Mutations in a nanobody modelled against a Protofrankia oxidoreductase

The binder covers a surface of the LLM class flavin-dependent oxidoreductase from Protofrankia where a helix, bearing both hydrophobic and acidic side chains, lies beside a strand and its adjoining loops. All structures and binding outcomes described here are computed, and none is measured in an assay. The binder is a nanobody of 116 residues, numbered sequentially rather than by an antibody scheme.

Target sequence: MTSAPLAGGYPADSRPFRLGFLSHVHGAGRSARTVYRDLVEFFVAAEELGFDGGFVAQHHLRQDYGRLPSPLVLLAAVAERTSRIELGTAVVTLPLEDPLRLAEDAAVLDELSGGRVQLGLGSGGANLDAFAAFGRDIERGRELFVDAVRTVDGILRGGRPRAPAQRPAGGLSLNPPASGLANRIWQATSSADGAQLAASLGHGLMLGSAVHDPRAPCSARSPRRT

Starting nanobody sequence: EVQLVESGGGLVQAGGSLRLSCAASGSFSSPNIMGWYRQAPGKQRVVVASISNEGITKYSNSVKGRFTISRDNAKNTVYLQMNSLKPEDTAVYYCWLLDIDGGSYWGQGTQVTVSS

This is the structural model for those sequences.
């Protein structure tokens, strides 16, 4: 709700800037069923009010940070109840994911939603307990993130997963194809190296403070690509 | 322990006006959407109007142009100005708050009766 309209780019009677929200999916003291159901209803109500996009965070094994470990699964339920609102993650904790499985799930959601996915990816370095439980080394979190984000980007741009030795050419491709989704990837970072990585891949940039403040009133703006 | 307390209902002649108020208290999250539903005798509860923290509104077709929803975020209070009332508007009006963390809360309702 905060961006000024760009000169010459928007009709006078429309919403000239993007309006959005971010949920960290807290809901302490309520059942998970109620929290997830009402969050789906929040997306529905927000779409009816003209909001352009909603983003959900990913957290594991620590309810005090948030209660949604599978944002793409929740957003699939939202996709079936909505028709226009953008469906975003802020963010997938990429070092805890298999990059191919993530790309497959995001591509399926993008098809189910009619191209409304906004895929936010981050390193998730604040949750030591989750890294240990997933058998991942948090000290290698940035290395895991860089490798995974390059892999996800390559797969989503129509590249091939790593081919088995017996089929070196043309044998594997993402199913479903994900044309266009690679142009809606965002990286959450606060470092210069992270910003350079995002720029090199043509990804948007989410500033970490905006992503990690669950109590701030939120008007999610499309990060600039430059 | 979120409480929504409605006021302003009553009996009014057709063509008249009423203003409903609903104050929310307790622990609920922002942003949120507040609104009004109504339930006529023997009917299901249906949406009347809703409003976001930023003042973005939506109205059901049956009240558009006659009802105005507004809110005071500092007081966590939503209002419904009801003009040009018709007997068909007779119902119990319920205040509603839905927050971003999945909290959904209802008031006890206030009766509006429009006589012909």
């Amino acid at each position: 709700m905060t961006s000024a309209p760009l000169a010459g780019g928007y009709p006078a009677d429309s919403r000239p800037f993007r309006l959005g929200f971010l949920s960290h999916v807290h809901g302490a003291g309520r059942s998970a069923r109620t929290v997830y159901r009402d969050l789906v209803e929040f997306f529905v109500a927000a779409e009816e009010l003209g909001f352009d996009g909603g983003f959900v965070a990913q957290h594991h094994l620590r309810q005090d940070y948030g209660r949604l470990p599978s944002p793409l699964v929740l957003l699939a339920a939202v996709a079936e109840r909505t028709s226009r609102i953008e469906l975003g993650t802020a963010v997938v904790t990429l070092p805890l994911e298999d990059p191919l499985r993530l790309a497959e799930d995001a591509a399926v959601l993008d098809e189910l939603s009619g191209g409304r996915v906004q895929l936010g990816l981050g390193s998730g370095g604040a949750n030591l307990d989750a890294f240990a439980a997933f058998g991942r080394d948090i000290e290698r979190g940035r290395e895991l993130f860089v490798d995974a984000v390059r892999t996800v980007d390559g797969i989503l741009r129509g590249g091939r997963p790593r081919a088995p030795a017996q089929r070196p050419a043309g044998g594997l491709s993402l199913n479903p194809p994900a044309s266009g989704l690679a142009n809606r990837i965002w990286q959450a970072t606060s470092s210069a190296d992270g910003a350079q990585l995002a720029a090199s891949l043509g990804h948007g940039l989410m500033l970490g403070s905006a992503v990690h403040d669950p109590r701030a009133p939120c008007s999610a703006r499309s990060p600039r690509r430059t | 322990e979120v409480q929504l307390v409605e006021s302003g209902g009553g009996l009014v002649q057709a063509g008249g006006s009423l203003r409903l108020s609903c104050a929310a208290s307790g622990s609920f999250s922002s942003p949120n959407i507040m609104g009004w539903y109504r339930q006529a005798p023997g009917k299901q509860r249906v949406v009347v109007a809703s409003i976001s923290n930023e003042g973005i509104t939506k109205y059901s077709n049956s009240v558009k142009g006659r009802f105005t929803i507004s809110r005071d975020n500092a007081k966590n209070t939503v209002y419904l100005q009801m003009n040009s009332l018709k007997p068909e508007d007779t119902a119990v009006y319920y205040c509603w708050l839905l927050d971003i963390d999945g909290g959904s809360y209802w008031g006890q309702g206030t009766q509006v009766t429009v006589s012909s």

At the start, all three of the nanobody's complementarity-determining regions (CDRs) meet the target. In CDR1, Ile33 rests on Phe42, Ala45, Ala46 and Leu49 of the target helix. In CDR2, Ser52, Glu54 and Ile56 contact target Phe51, Met1 and Leu49, respectively. In CDR3, Leu98 lies against target Asp38, Glu41 and Phe42, while Ile100 sits between target Phe42 and the strand. Binder Asp101 meets target His26, and binder Ser104 meets target Asp38. Each round mutates the best design so far and is compared with it.

Round 1 tries I100S in CDR3, and predicted binding rises. The isoleucine packs against target Phe21, Leu22, Ser23 and Phe42. Serine keeps the two phenylalanine contacts and a backbone hydrogen bond to target Ser23. Elsewhere, binder Pro31 gains contact with target Phe21 and Phe51, and binder Glu54 with target Leu19, suggesting that a smaller side chain lets the other loops settle closer. The mutation is carried forward.

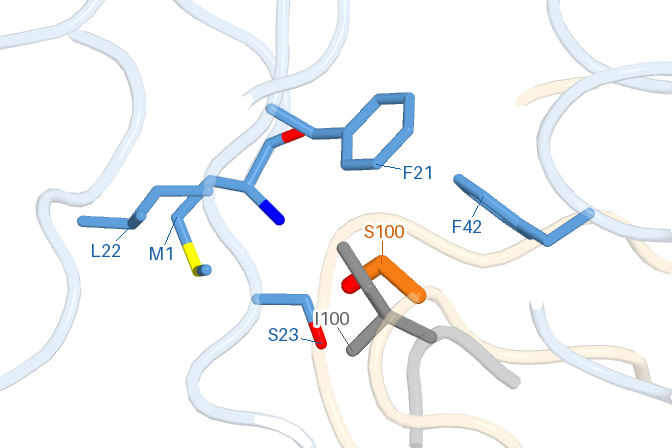
I100S with target Phe21, Leu22, Ser23 and Phe42, showing the old side chain in gray, the new one in orange and target residues in blue. These views use one predicted model apiece and draw its polar contacts as dashes; the discussion ignores those that don't recur across predictions.

Round 2 introduces S52T in CDR2, and the direction of modelled binding is sharply downward. Ser52 now only grazes target Leu49 and Phe51, whereas threonine packs against both, and binder Lys58 gains contact with target Glu48. These added contacts do not explain the loss, although the extra methyl group may be awkward to accommodate. Serine stays.

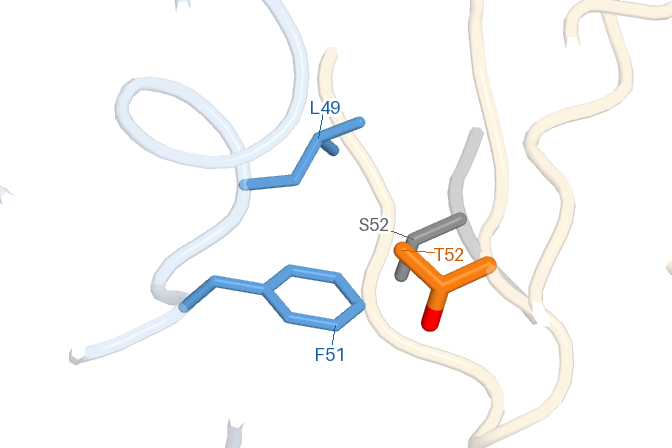
S52T beside target Leu49 and Phe51.

In round 3, the G55S mutation in CDR2 increases predicted affinity. Neither glycine nor serine has a steady contact with the target. Binder Ile33 picks up its starting contact with target Ala46 again, while binder Asp101 loses a backbone hydrogen bond with target Gly27. The benefit is presumably indirect, perhaps because serine restricts the loop's flexibility. G55S is kept.

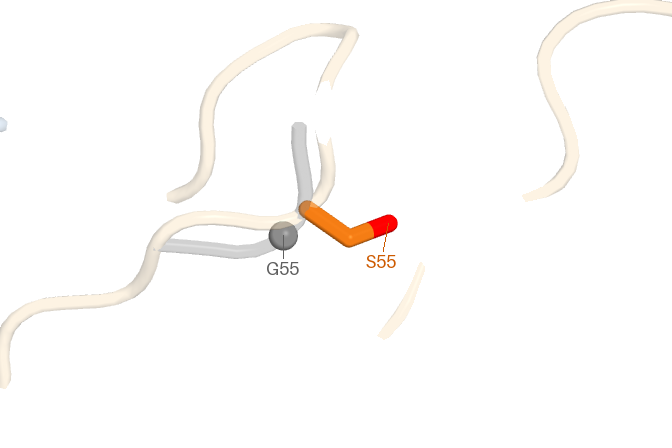
G55S, with no target residue near enough to be drawn.

For the L98F variant of round 4, computed affinity falls steeply. Leu98 in CDR3 fits against target Asp38, Glu41 and Phe42, but with phenylalanine there the nanobody cannot be placed reliably on the target. A rigid aromatic ring may be too bulky for this stretch of the helix. Leucine is retained.

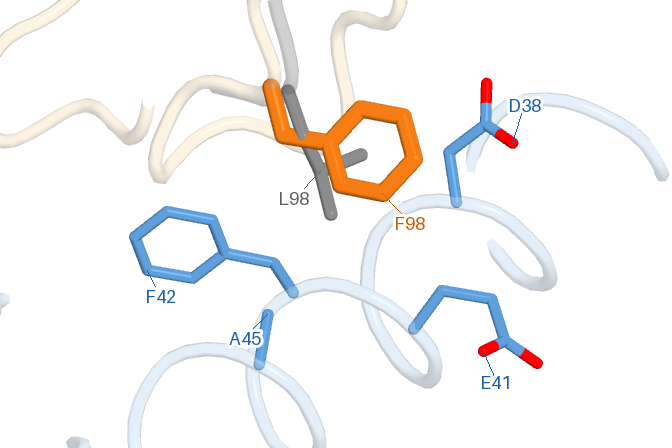
L98F with target Asp38, Glu41, Phe42 and Ala45.

After I33V, S52N and G102H in round 5, the binder is expected to show a large loss in affinity. Valine, one carbon smaller than Ile33, keeps target Leu49 but gives up Phe42, Ala45 and Ala46. Binder Asn52 packs against target Leu49 and Phe51 and hydrogen bonds to the Leu49 backbone. Binder His102 adds contact with target His26 and preserves a backbone bond to target Arg30. CDR3 gains other backbone bonds, but its Leu98 leaves target Asp38 and Glu41. Thinner packing on the helix may outweigh the new bonds, though no mutation can be singled out. None is kept.

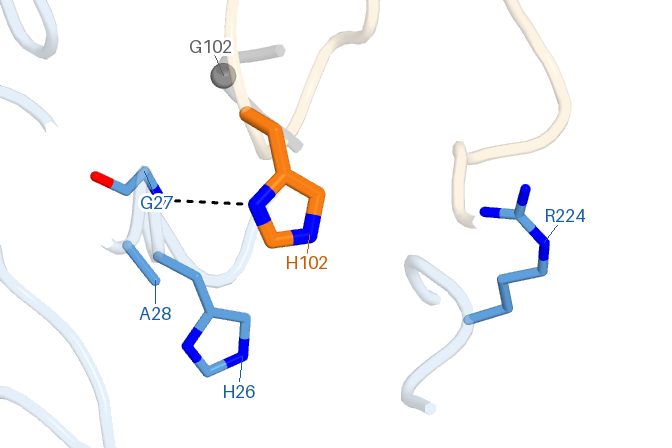
G102H near target His26, Gly27 and Ala28, with the old binder superposed on the new pose.

Round 6 tries I33F, T57M and L98H together, and predicted binding drops sharply. Beforehand, binder Ile33 and Leu98 cover the target helix and binder Thr57 only brushes target Leu49. The variant has no dependable pose from which to read new contacts. Replacing two aliphatic side chains with rings plausibly spoils the fit to the helix, but the three effects cannot be separated. All are discarded.

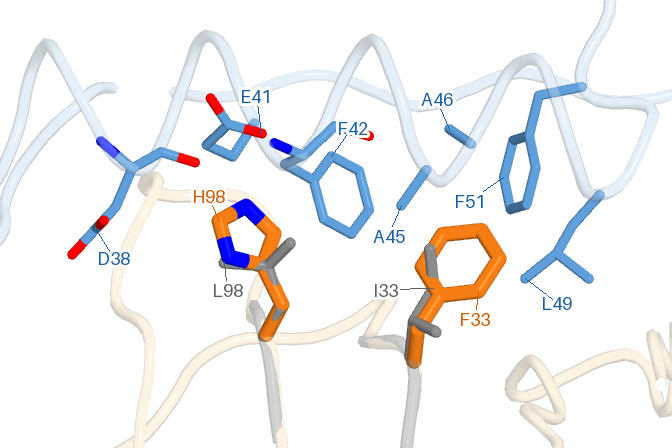
I33F and L98H superposed on the earlier design's pose, with target Asp38, Glu41, Phe42, Ala45, Ala46 and Leu49.

Round 7 combines E54K, G102L and Y105M, and modelled binding moves strongly downward. The mutated sites behave much as before: Lys54 contacts target Leu19, Leu102 keeps the backbone bond to target Arg30, and Met105 skims that arginine. Elsewhere CDR3 gains backbone hydrogen bonds, but binder Ile33, Leu98 and Asp101 lose packing with target Ala46, Asp38 and Val25, respectively. This suggests a shift in how the nanobody sits, with no clear single cause. The best design so far is unchanged.

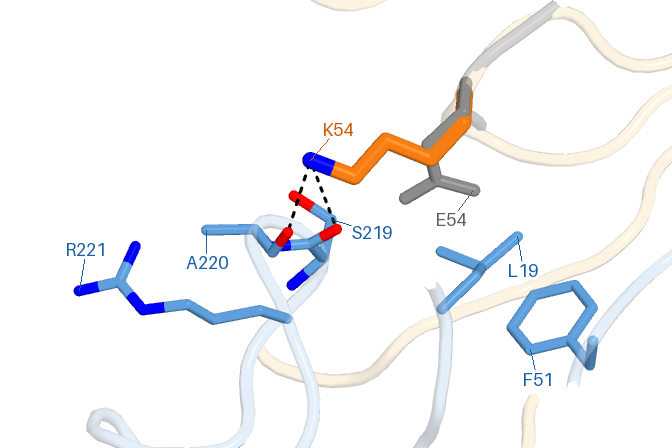
E54K with target Leu19, Phe51 and Arg221.

In round 8, the N32Y and S52T mutations greatly decrease predicted affinity. Binder residue 32 makes only glancing contact with target Phe42 in either form. Thr52 again presses on target Leu49 and Phe51, and binder Ser50 takes over from Ile56 against that leucine. Binder Ile33 also loses target Ala46, and binder Glu54 loses target Leu19. Since S52T alone is strongly unfavorable in round 2, it may suffice here, leaving the tyrosine's effect unknown. Neither is retained.

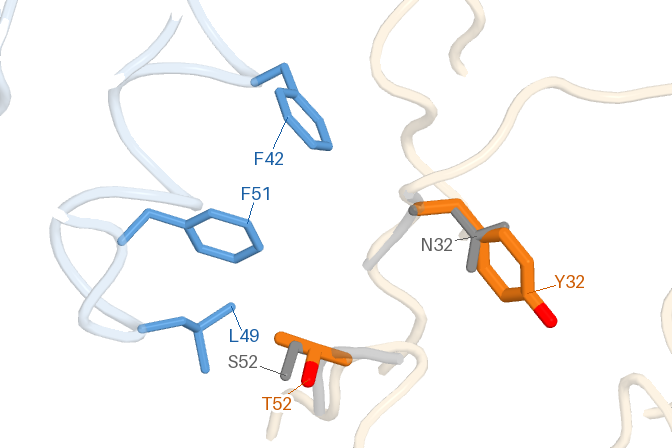
S52T and N32Y with target Phe42, Leu49 and Phe51.

For the G103I variant of round 9, computed affinity falls far below that of the best design so far. Gly103 in CDR3 lies just within reach of target Arg30 and Asp38, and with isoleucine the model finds no convincing arrangement of the complex. A branched side chain could crowd this spot or disturb the shape of the loop. Glycine stays.

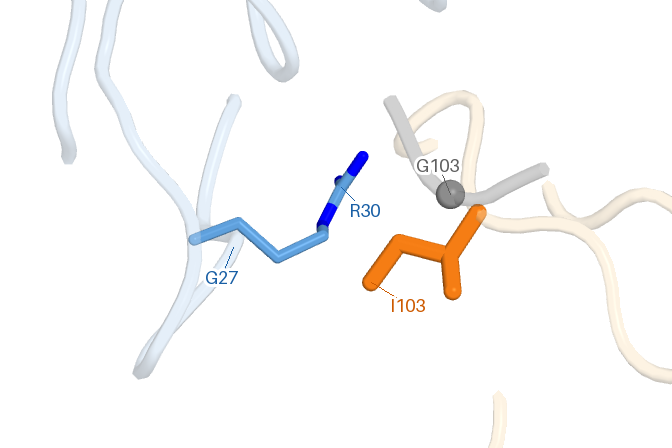
G103I beside target Gly27 and Arg30.

After G103S in round 10, the binder shows a large predicted loss in affinity. The light contacts of Gly103 with target Arg30 and Asp38 again give way to an uncertain pose. Because even serine has this effect, the position probably needs either the absence of a side chain or backbone angles that only glycine adopts easily. The mutation is dropped.

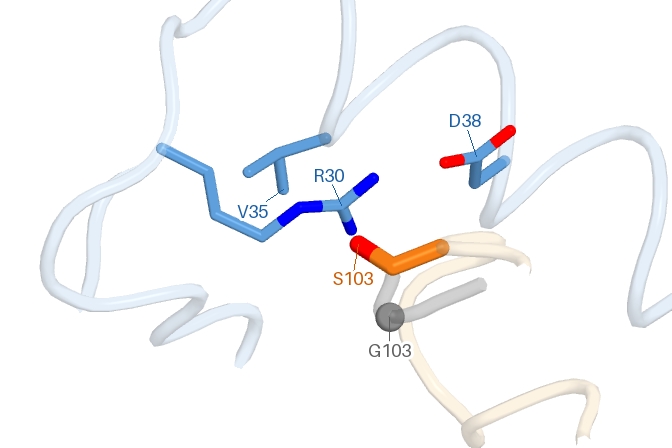
G103S superposed on the earlier design's pose, with target Arg30, Val35 and Asp38.

Round 11 tries S100Q, and modelled binding drops steeply. Binder Ser100 bonds through its backbone to target Ser23 and contacts target Phe42, whereas the glutamine variant cannot be positioned with confidence. Both isoleucine and serine allow a defined complex, so a long polar side chain seems poorly suited to this aromatic site. Serine remains.

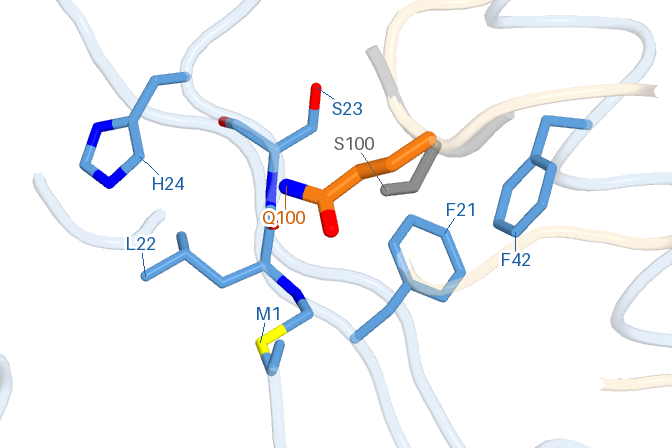
S100Q superposed on the earlier design's pose, with target Phe21, Leu22, Ser23, His24 and Phe42.

Round 12 brings E54D, I56L and S100V, and the direction of predicted binding is upward. In the binder, the shorter Asp54 nearly withdraws from target Leu19, while Leu56 reaches that residue and keeps target Leu49. Val100 preserves the backbone bond and the contact with target Phe42, and adds packing on target Phe21 and Ser23, although binder Pro31 loses that Phe21 contact. Valine may offer hydrophobic surface without the full bulk of isoleucine, but the gain belongs to the set. All three are carried forward.

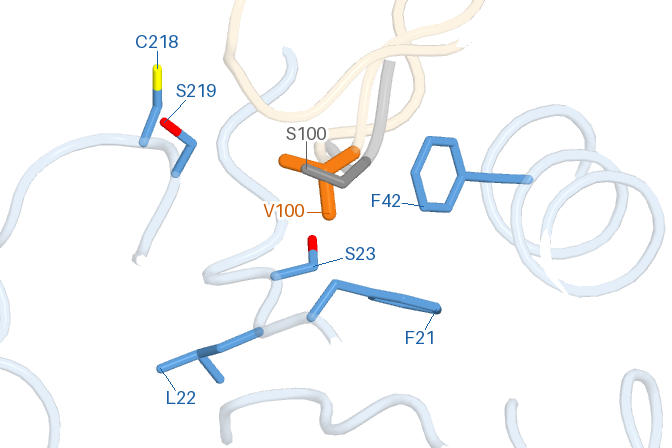
S100V with target Phe21, Leu22, Ser23 and Phe42.

In round 13, S30R, L56I and V100S together greatly decrease computed affinity. Binder residue 30 has no stable target contact as serine or arginine. Ile56 lets go of target Leu19, and Ser100 loses packing on target Phe21 and Ser23. Binder Pro31 regains target Phe21 and binder Asp101 forms hydrogen bonds to target His26, evidently without compensating. The result fits a useful role for Leu56 and Val100, though the arginine may also contribute. None of the three mutations is kept.

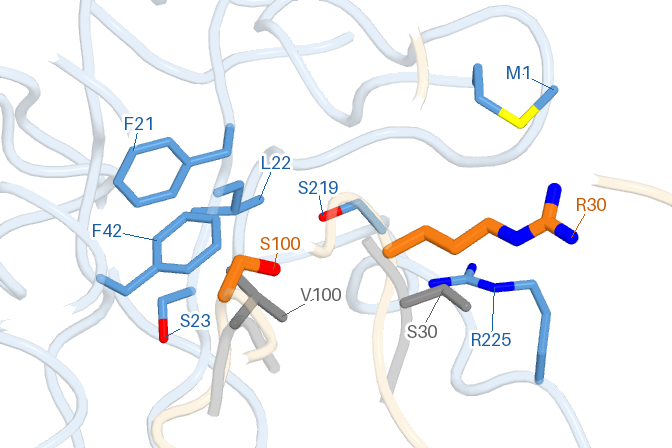
V100S and S30R with target Phe21, Leu22, Ser23, Phe42 and Arg225.

For the N32P variant of round 14, predicted affinity falls sharply. Asn32 in CDR1 lightly touches target Phe42, and proline makes no lasting contact. In CDR3, Leu98 loses target Asp38 and Gly102 loses its bond to target Arg30, while Ser104 gains a backbone bond to target Asp38. Proline constrains the backbone and lacks an amide hydrogen, so it may reshape CDR1 and displace the neighboring loop. Asparagine stays.

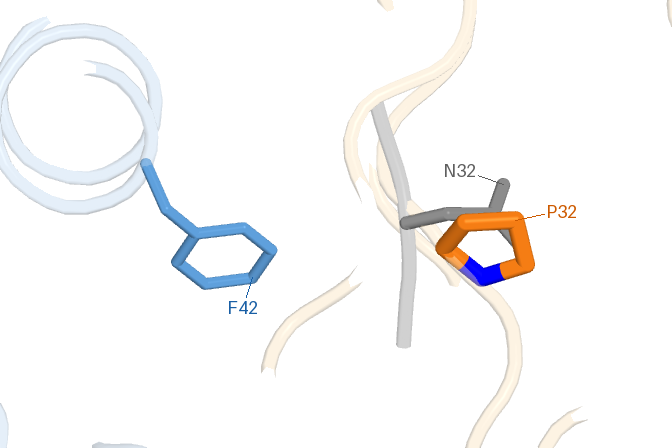
N32P beside target Phe42.

After S29F, N32F and L98I in round 15, the binder is expected to lose much of its affinity. Binder Ser29 and Asn32 have little or no contact with the target, whereas Leu98 lies on the target helix. The variant yields no trustworthy pose, so contacts cannot show whether the new CDR1 rings or the altered branching at position 98 are responsible. The set is discarded.

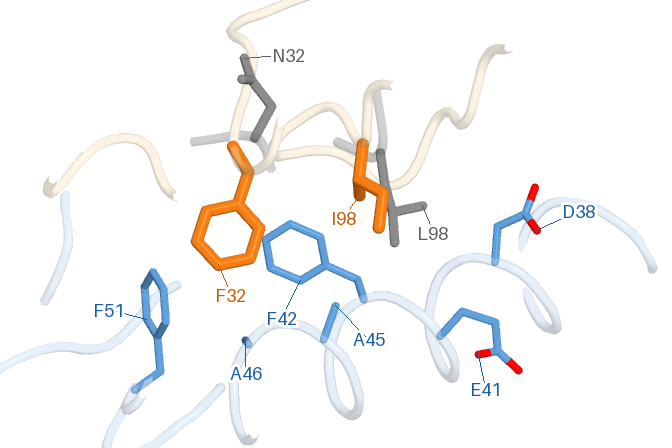
L98I and N32F superposed on the earlier design's pose, with target Asp38, Glu41, Phe42 and Phe51.

Round 16 tries G102S and S104Y in CDR3, and modelled binding rises. Ser102 keeps glycine's backbone bond to target Arg30 and adds packing against target Gly27 and Ala28. Where Ser104 simply rests on target Asp38, tyrosine extends over Asp38 and Glu41 and makes backbone hydrogen bonds to target Arg30 and Asp38. Binder Tyr105 settles on that arginine and binder Pro31 on target Phe21 and Phe42, while binder Leu98 loses target Asp38. The pair appears to tie CDR3 to both the target loop and the helix, and both mutations are kept.

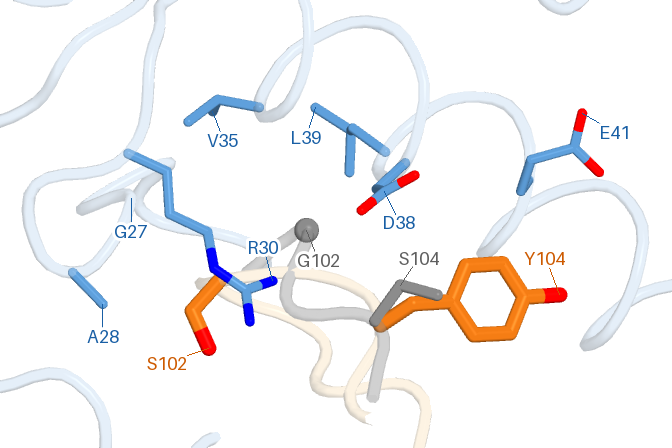
G102S and S104Y with target Gly27, Ala28, Arg30, Asp38 and Glu41.

The best design overall comes from round 16 and is predicted to bind far better than the starting nanobody, from which it differs by E54D, G55S, I56L, I100V, G102S and S104Y. Its interface is modelled with confidence.

Final nanobody sequence: EVQLVESGGGLVQAGGSLRLSCAASGSFSSPNIMGWYRQAPGKQRVVVASISNDSLTKYSNSVKGRFTISRDNAKNTVYLQMNSLKPEDTAVYYCWLLDVDSGYYWGQGTQVTVSS

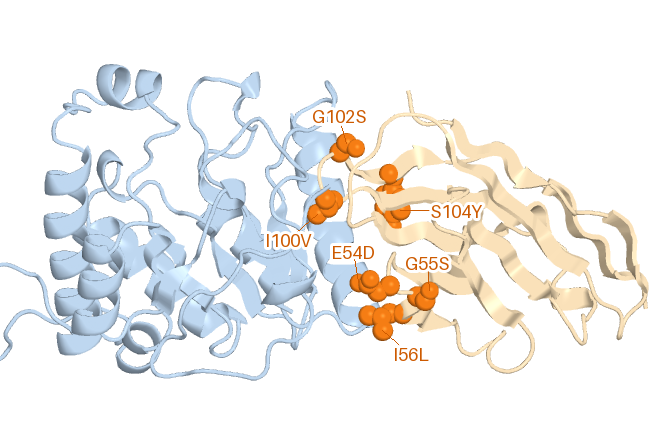
The final complex, with the target in pale blue, the binder in pale orange and side chains that differ from the start as orange spheres.

Against this target, the predictions favor compact aliphatic side chains over the hydrophobic patch. Binder Pro31, Ile33, Leu98 and Val100 gather around target Phe42, and binder Leu56 covers target Leu19, Leu49 and Phe51. Position 100 does best with a small residue that keeps the backbone bond to target Ser23. At the polar edge, they favor a hydrogen-bonding CDR3, with Asp101 engaging target Ser23 and the backbone beyond it, Ser102 against the target loop, and Tyr104 across target Asp38 and Glu41. Support for binder Leu56, Val100, Ser102 and Tyr104 comes only from combined mutations, whereas Ser55 helps on its own without a steady target contact.

The predictions also favor keeping binder Ser52 and Gly103, despite their modest contacts. They disfavor threonine at binder position 52, proline at 32, phenylalanine at 98 and glutamine at 100, and every tested combination that replaces Ile33 or Leu98 is predicted to bind far worse.